# A nanobody against a DNA mismatch endonuclease

The starting design is a nanobody modelled against a helix and a neighbouring strand of a betaproteobacterial DNA mismatch endonuclease.

Target sequence: MARVRSRNTAPELALRRALWHQGLRYRLTPKLPGTPDLCFVTKRVAIFVDGCFWHGCPQHYSAPAQNAEFWSHKVASNITRDRKADAALEAEGWTVMRVWEHELKSHLADVVARIEALLDAKN

Starting nanobody: EVQLVESGGGTVQPGGSLRLSCEVSGTTFNIIGMGWDRQAPGKQRELVATINIVGLIDYADSVKGRFAISRDKDKNTVYLEMNNLKPEDTAVYYCDVLQRDPIFGVNRFSWGQGTQVTVSS

Structure prediction before any mutation:
Amino acid sequence: MARVRSRNTAPELALRRALWHQGLRYRLTPKLPGTPDLCFVTKRVAIFVDGCFWHGCPQHYSAPAQNAEFWSHKVASNITRDRKADAALEAEGWTVMRVWEHELKSHLADVVARIEALLDAKN
Amino acid sequence: EVQLVESGGGTVQPGGSLRLSCEVSGTTFNIIGMGWDRQAPGKQRELVATINIVGLIDYADSVKGRFAISRDKDKNTVYLEMNNLKPEDTAVYYCDVLQRDPIFGVNRFSWGQGTQVTVSS
């Protein structure tokens, strides 16, 4: 059975490379609620890259044909964990940006531009 | 800017039931989730129940099987039906909404003022 990756996916690596190329110096593996995929410490921006199935993407989530109740519960608990992390980060003064994995696959340049604009707006 | 108006709190005996309501109004674009939190005296605020935009629901372990969250899509109203209430359910209950900023994709929470639920004999 193939192992399902939740971090360092190809879209995630592409995002990191694009940000680094633009001169945006993120940190990885921060000690922050929810363990953001990357962050900008000075601007207090935390970024999560969310997989569409496991985080309930409105466009791409559908319950599996088999064991739907079990899998829906697993996805619901992930969303609960996301909400708790968002609230904790916000309470500590962080701005939380969540980007769907499908956005990185099809609109990477737009996502990079949005991150740049967000960082510029936080002076 | 959203406004949250909670109602339905009160005092009940152990084993009793209450139904909380939260009417969400104002600028309601890009609501991606709604929920209920509670805070008992001397405790941290805890998430009790959530419902997201695709209808996924989750509960805290302490209320599973006793509480039911639902929403009225037409009125932006979220409900919490609380059955078989116990003294440990005594708390201020807060409605919450989660919005996503359409420009940057940044998540933001909004909270109601809270409604008191007291379970005592």
């Amino acid at each position: 059975m193939a192992r399902v990756r939740s971090r360092n996916t190809a879209p995630e690596l592409a995002l990191r490379r694009a940000l680094w190329h633009q001169g945006l110096r993120y940190r990885l593996t921060p000690k922050l609620p929810g363990t953001p995929d990357l962050c900008f410490v000075t601007k207090r921006v935390a970024i999560f890259v969310d997989g569409c199935f496991w985080h309930g993407c409105p466009q791409h989530y559908s319950a599996p044909a088999q064991n739907a109740e079990f899998w829906s519960h697993k996805v619901a608990s992930n969303i609960t964990r996301d909400r708790k992390a968002d609230a904790a980060l916000e309470a500590e003064g962080w701005t939380v940006m969540r980007v769907w994995e499908h956005e990185l696959k099809s609109h990477l340049a737009d996502v990079v531009a949005r991150i740049e604009a967000l960082l510029d707006a936080k002076n | 800017e959203v406004q949250l108006v909670e109602s339905g709190g009160g005092t009940v005996q152990p084993g009793g039931s209450l139904r909380l309501s939260c009417e969400v109004s104002g600028t309601t674009f890009n609501i991606i989730g709604m929920g209920w939190d509670r805070q008992a005296p001397g405790k941290q605020r805890e998430l009790v129940a959530t419902i997201n935009i695709v209808g996924l629901i989750d509960y805290a372990d302490s209320v599973k099987g006793r509480f039911a969250i639902s929403r009225d899509k037409d009125k932006n109203t979220v409900y919490l039906e609380m059955n078989n209430l116990k003294p440990e359910d005594t708390a201020v209950y807060y409605c919450d909404v989660l919005q996503r900023d359409p420009i940057f994709g940044v998540n933001r929470f909004s909270w109601g003022q809270g409604t008191q639920v007291t379970v005592s004999s």

Residues are numbered sequentially along each chain, without an antibody scheme, and mutations always belong to the binder. Every structure and outcome here comes from computation, with no affinity measured.

The binder's CDR2 covers the target's helix around I79 and T80 and reaches loop residues P58 and Y61. In CDR3, D96 forms a salt bridge with target R83, N107 hydrogen-bonds to target D86 and the strand backbone at V96, and F104 rests against A117 and L118 on another target helix.

## Step 1

What does R108K do in CDR3?

It comes out ahead in the prediction and is carried forward. Lysine, like arginine, only grazes target E90. Backbone hydrogen bonds appear from binder G105 to target R98 and from binder F109 to target E90, so the benefit may come from how the loop settles.

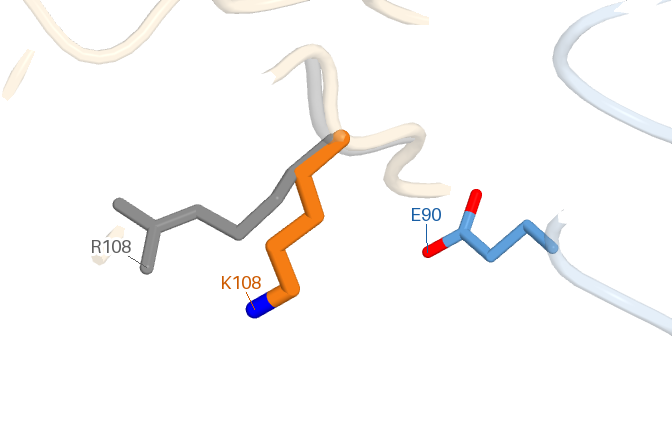
R108K beside target E90, with the old side chain gray, the new one orange and target residues blue. Each close-up shows one of several predicted models, with close polar atoms joined by dashes; the text follows the consensus of the predictions, so the two can differ.

## Step 2

Does L56I in CDR2 make a difference?

The prediction is about level, so leucine stays. Isoleucine retains the contacts with target Y61, V75, A76 and I79 but loses S72, while binder N52 leaves target I79. This largely nonpolar patch seems to accept either shape.

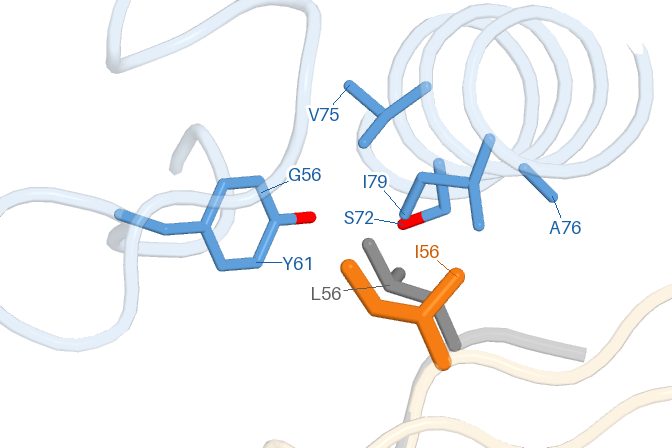
L56I among target Y61, S72, V75, A76 and I79.

## Step 3

How does CDR2 take V54N/L56F?

The variant is far less likely to bind, by the model, which cannot place it reliably. V54 previously lay against target P58, and L56 against the Y61 patch. Asparagine adds polarity and phenylalanine adds bulk, and either could spoil the fit.

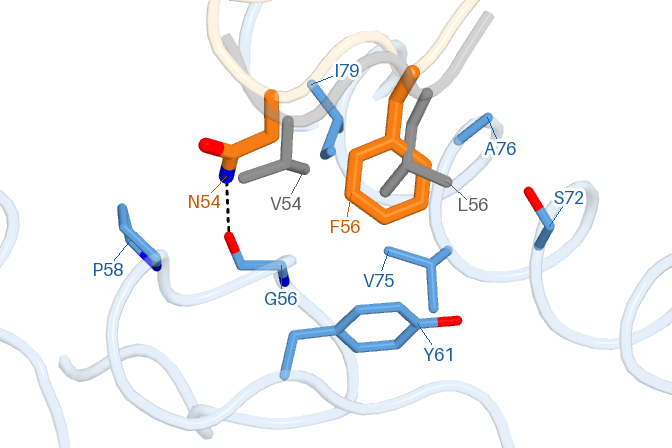
V54N/L56F near target P58, Y61, V75 and I79.

## Step 4

What follows from T50I/R100Y/F109Y, spanning CDR2 and CDR3?

These mutations are predicted to be very harmful together, leaving no dependable pose. Isoleucine cannot make T50's hydrogen bond to target T80, tyrosine replaces the arginine that bonded to target R98's backbone, and F109Y adds a hydroxyl to a ring lying against target R83, D86 and A87. Their effects cannot be separated.

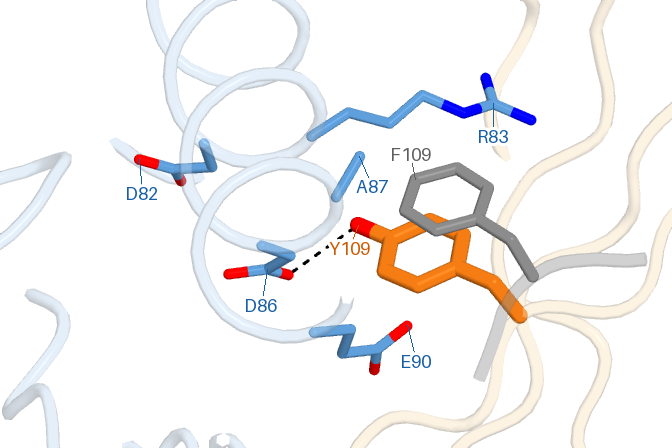
F109Y beside target R83, D86, A87 and E90.

## Step 5

How does L56K/K108R fare?

It falls far behind in the prediction, with its placement uncertain. K108R merely restores the starting residue near target E90, so this is the starting design plus L56K. Lysine's charge probably suits the nonpolar surface around target V75 and I79 poorly.

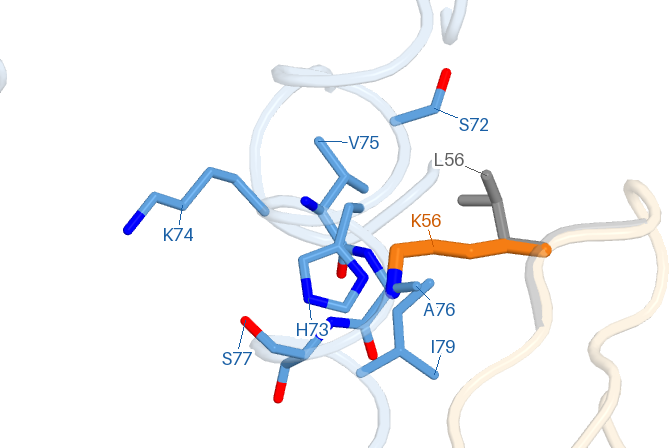
L56K laid onto the earlier design's pose, near target S72, V75, A76 and I79.

## Step 6

What about L56I/L98Q/I103R, across CDR2 and CDR3?

The model finds this variant more likely to bind, and it becomes the best design so far. Binder L98 only leaned against target R83, whereas glutamine hydrogen-bonds to R83 and D86, plausibly a better match for charged neighbours. I56 keeps target Y61, A76 and I79, and binder position 103 still only skims target R114.

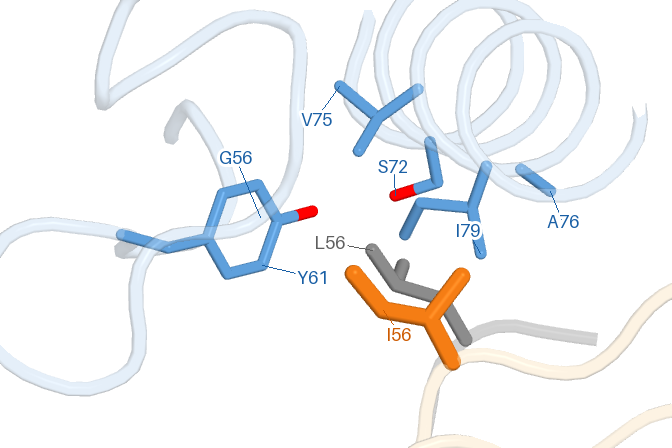
L56I near target Y61, V75, A76 and I79.

## Step 7

Where does N52V/D96R, in CDR2 and CDR3, leave the design?

It ends up far behind in the prediction, without a credible pose. Binder N52 sat against target I79, and D96 paired with target R83. Replacing that salt bridge with facing positive charges is a likely cause, though N52V may contribute.

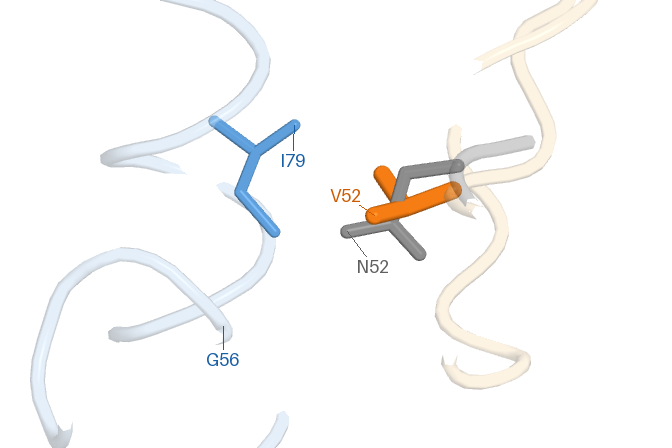
N52V near target G56 and I79.

## Step 8

What happens with T28I/T50Y, in CDR1 and CDR2?

The pair is predicted to be helpful, and both are kept. Binder position 28 has no lasting target contact either way. Y50 extends threonine's contact with target R83 to I79, suggesting room for a broad ring, though it is not tested alone. Target R83 also gains a salt bridge with framework D37 and contact with framework L47, while losing its hydrogen bond to binder Q98.

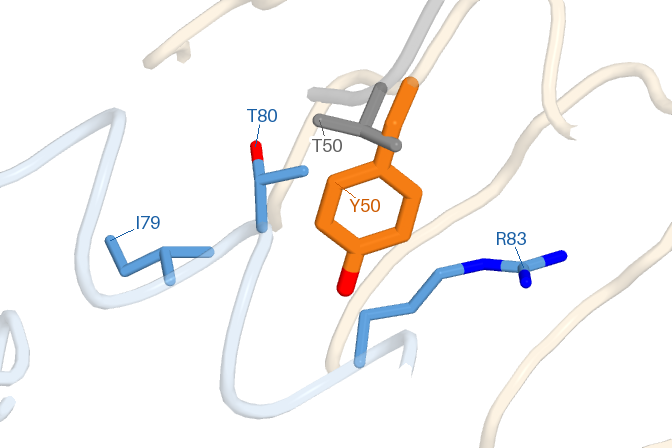
T50Y against target I79, T80 and R83.

## Step 9

What is the effect of N52T/R100T, in CDR2 and CDR3?

Binding becomes much less likely, by the model, and no trustworthy pose emerges. Binder N52 touched target I79. Binder R100 bonded to target R98's backbone and formed a salt bridge with target E103, despite target R114's positive charge nearby. Threonine lacks that reach and charge, which may explain the loss.

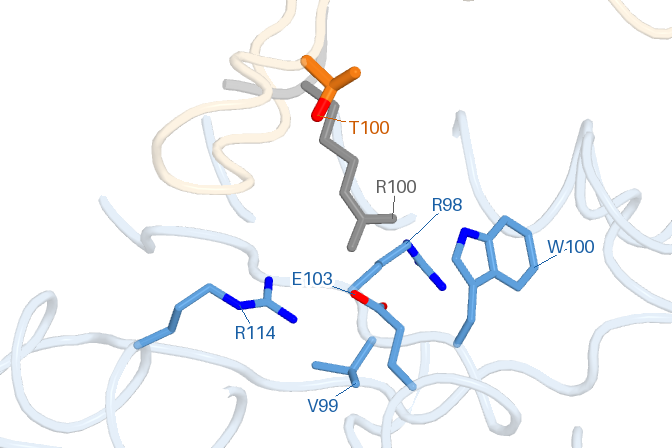
R100T laid onto the earlier design's pose, near target R98, W100, E103 and R114.

## Step 10

How does CDR2 respond to Y50L/N52T/D58G?

The combination comes out behind in the prediction. L50 still touches target I79 and R83 and adds T80, but T52 hardly reaches I79, and glycine loses D58's hydrogen bond to T80. Thinner coverage of the helix may be responsible. A pose survives with N52T here, casting more suspicion on R100T in step 9.

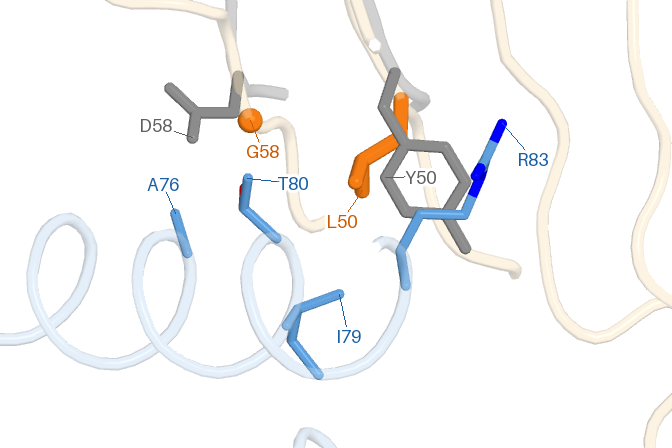
Y50L/D58G along target A76, I79, T80 and R83.

## Step 11

What does Q98Y do in CDR3?

It is predicted to be very harmful. Tyrosine keeps glutamine's hydrogen bond to target D86 and also presses against that residue, so the contacts do not explain the drop. The ring may be too bulky here.

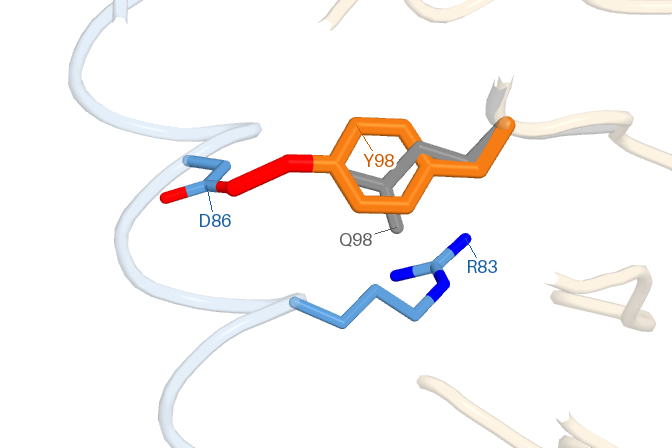
Q98Y beside target R83 and D86.

## Step 12

How does G105I/F109M play out in CDR3?

The model rates it less likely to bind. Where glycine made only glancing contact, I105 bonds backbone to backbone with target R98 and touches R114. Binder I53 gains target P58, and the backbone bond to target R114 shifts from binder F104 to P102. Methionine keeps target R83 and E90 but loses D86 and A87. Losing the ring's coverage may outweigh the gains, though neither mutation is isolated.

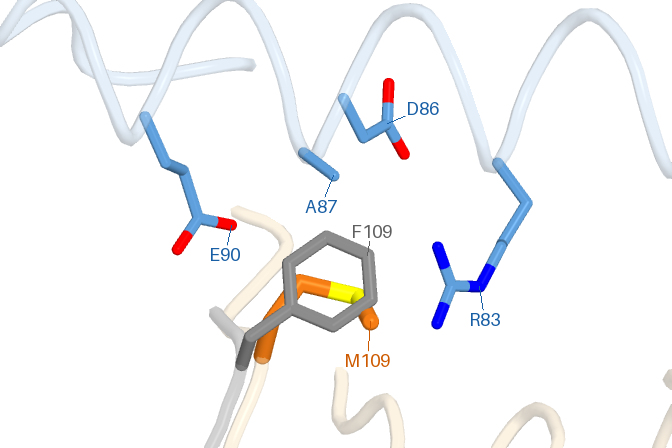
F109M beside target R83, D86, A87 and E90.

## Step 13

Does I53V/D96E, in CDR2 and CDR3, shift anything?

It is predicted to be harmless but no improvement, and is not kept. Binder position 53 still just brushes target P58. Glutamate preserves the salt bridge with target R83, suggesting that charge matters more than length.

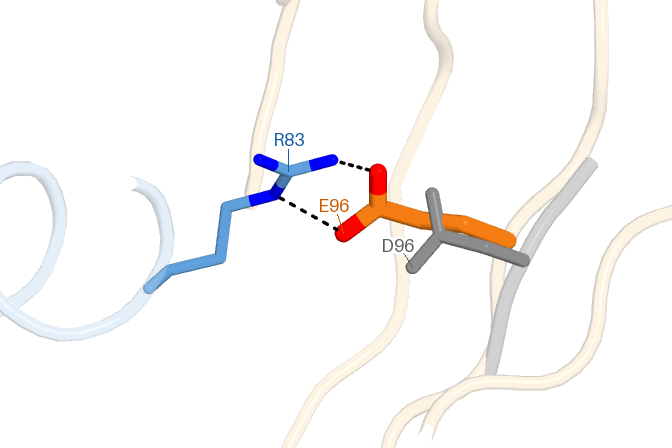
D96E facing target R83.

## Step 14

What comes of R100L/G105N in CDR3?

The variant lands far behind in the prediction, with no reliable placement. Leucine cannot make arginine's bonds to target R98 and E103, and asparagine adds a side chain where glycine skirted the target's strand. Every R100 replacement has lost the pose, though always alongside other mutations.

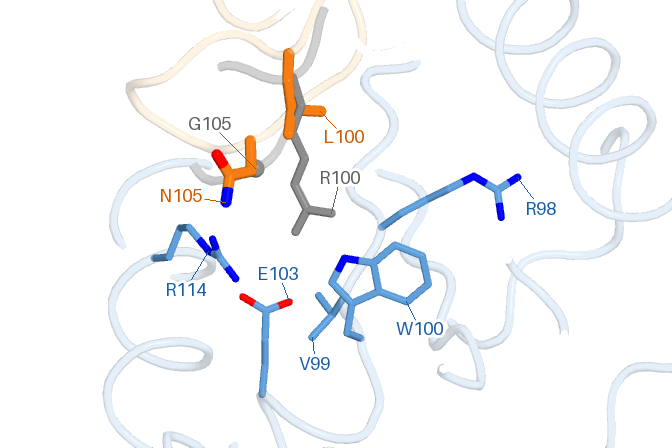
R100L/G105N near target R98, W100, E103 and R114.

## Step 15

What if R103I restores the starting residue in CDR3?

The prediction hardly moves, and arginine stays. Either residue only grazes target R114. Binder F104 loses its backbone bond to R114, and binder R100 leaves both that residue and target E103, so this salt bridge alone seems not to explain R100's apparent importance. With L56I also neutral, L98Q is the likeliest source of step 6's gain.

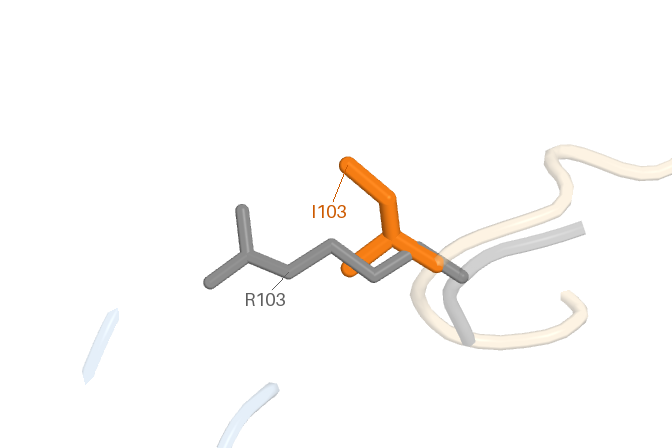
R103I, with no target residue close enough to draw.

## Step 16

What does N107R change in CDR3?

It comes out about even in the prediction and is not adopted. The hydrogen bond to target D86 becomes a salt bridge, the backbone bond to target V96 persists, and binder V106 gains target M97. Arginine also lies against positively charged target R98, which may cancel the benefit.

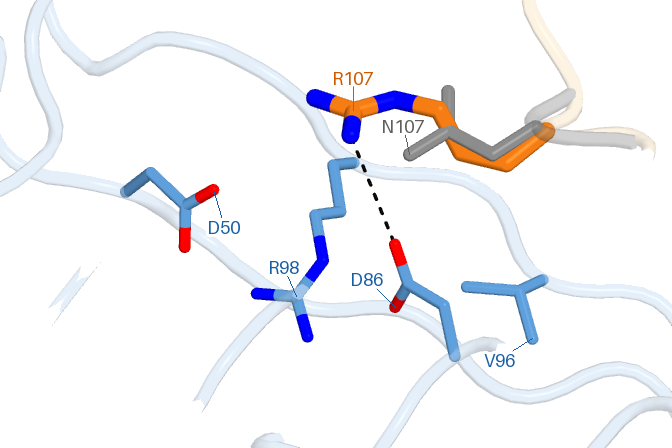
N107R near target D86, V96 and R98.

## What the target wants from a binder

The best design overall comes from step 8 and carries T28I/T50Y/L56I/L98Q/I103R/R108K. It finishes far ahead of the start in the prediction, with a moderately confident interface.

Final nanobody: EVQLVESGGGTVQPGGSLRLSCEVSGTIFNIIGMGWDRQAPGKQRELVAYINIVGIIDYADSVKGRFAISRDKDKNTVYLEMNNLKPEDTAVYYCDVQQRDPRFGVNKFSWGQGTQVTVSS

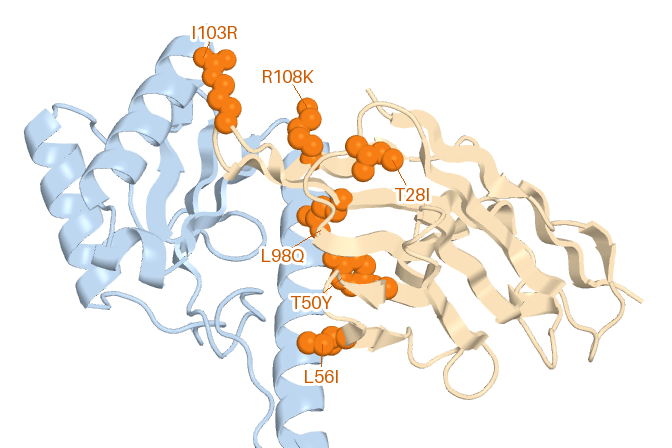
The final complex, with the target pale blue, the binder pale orange and side chains that differ from the start as orange spheres.

The predictions favor surrounding target R83 and D86 with complementary binder residues: acids at 37 and 96, glutamine at 98, and asparagine or arginine at 107. Along the same helix, they favor leucine or isoleucine at binder position 56 and, less certainly, Y50, F109 and D58's hydrogen bond to target T80.

At the target's strand, the favored designs keep binder R100 and N107 bonded to the backbone, with K108 in the same loop. Binder F104 and V106 cover target L118 throughout, though neither is tested.

The predictions argue against lysine at binder position 56 and tyrosine at 98. From combined mutations only, they also discourage a positive charge at 96, replacing R100, and adding polarity at 54 together with bulk at 56.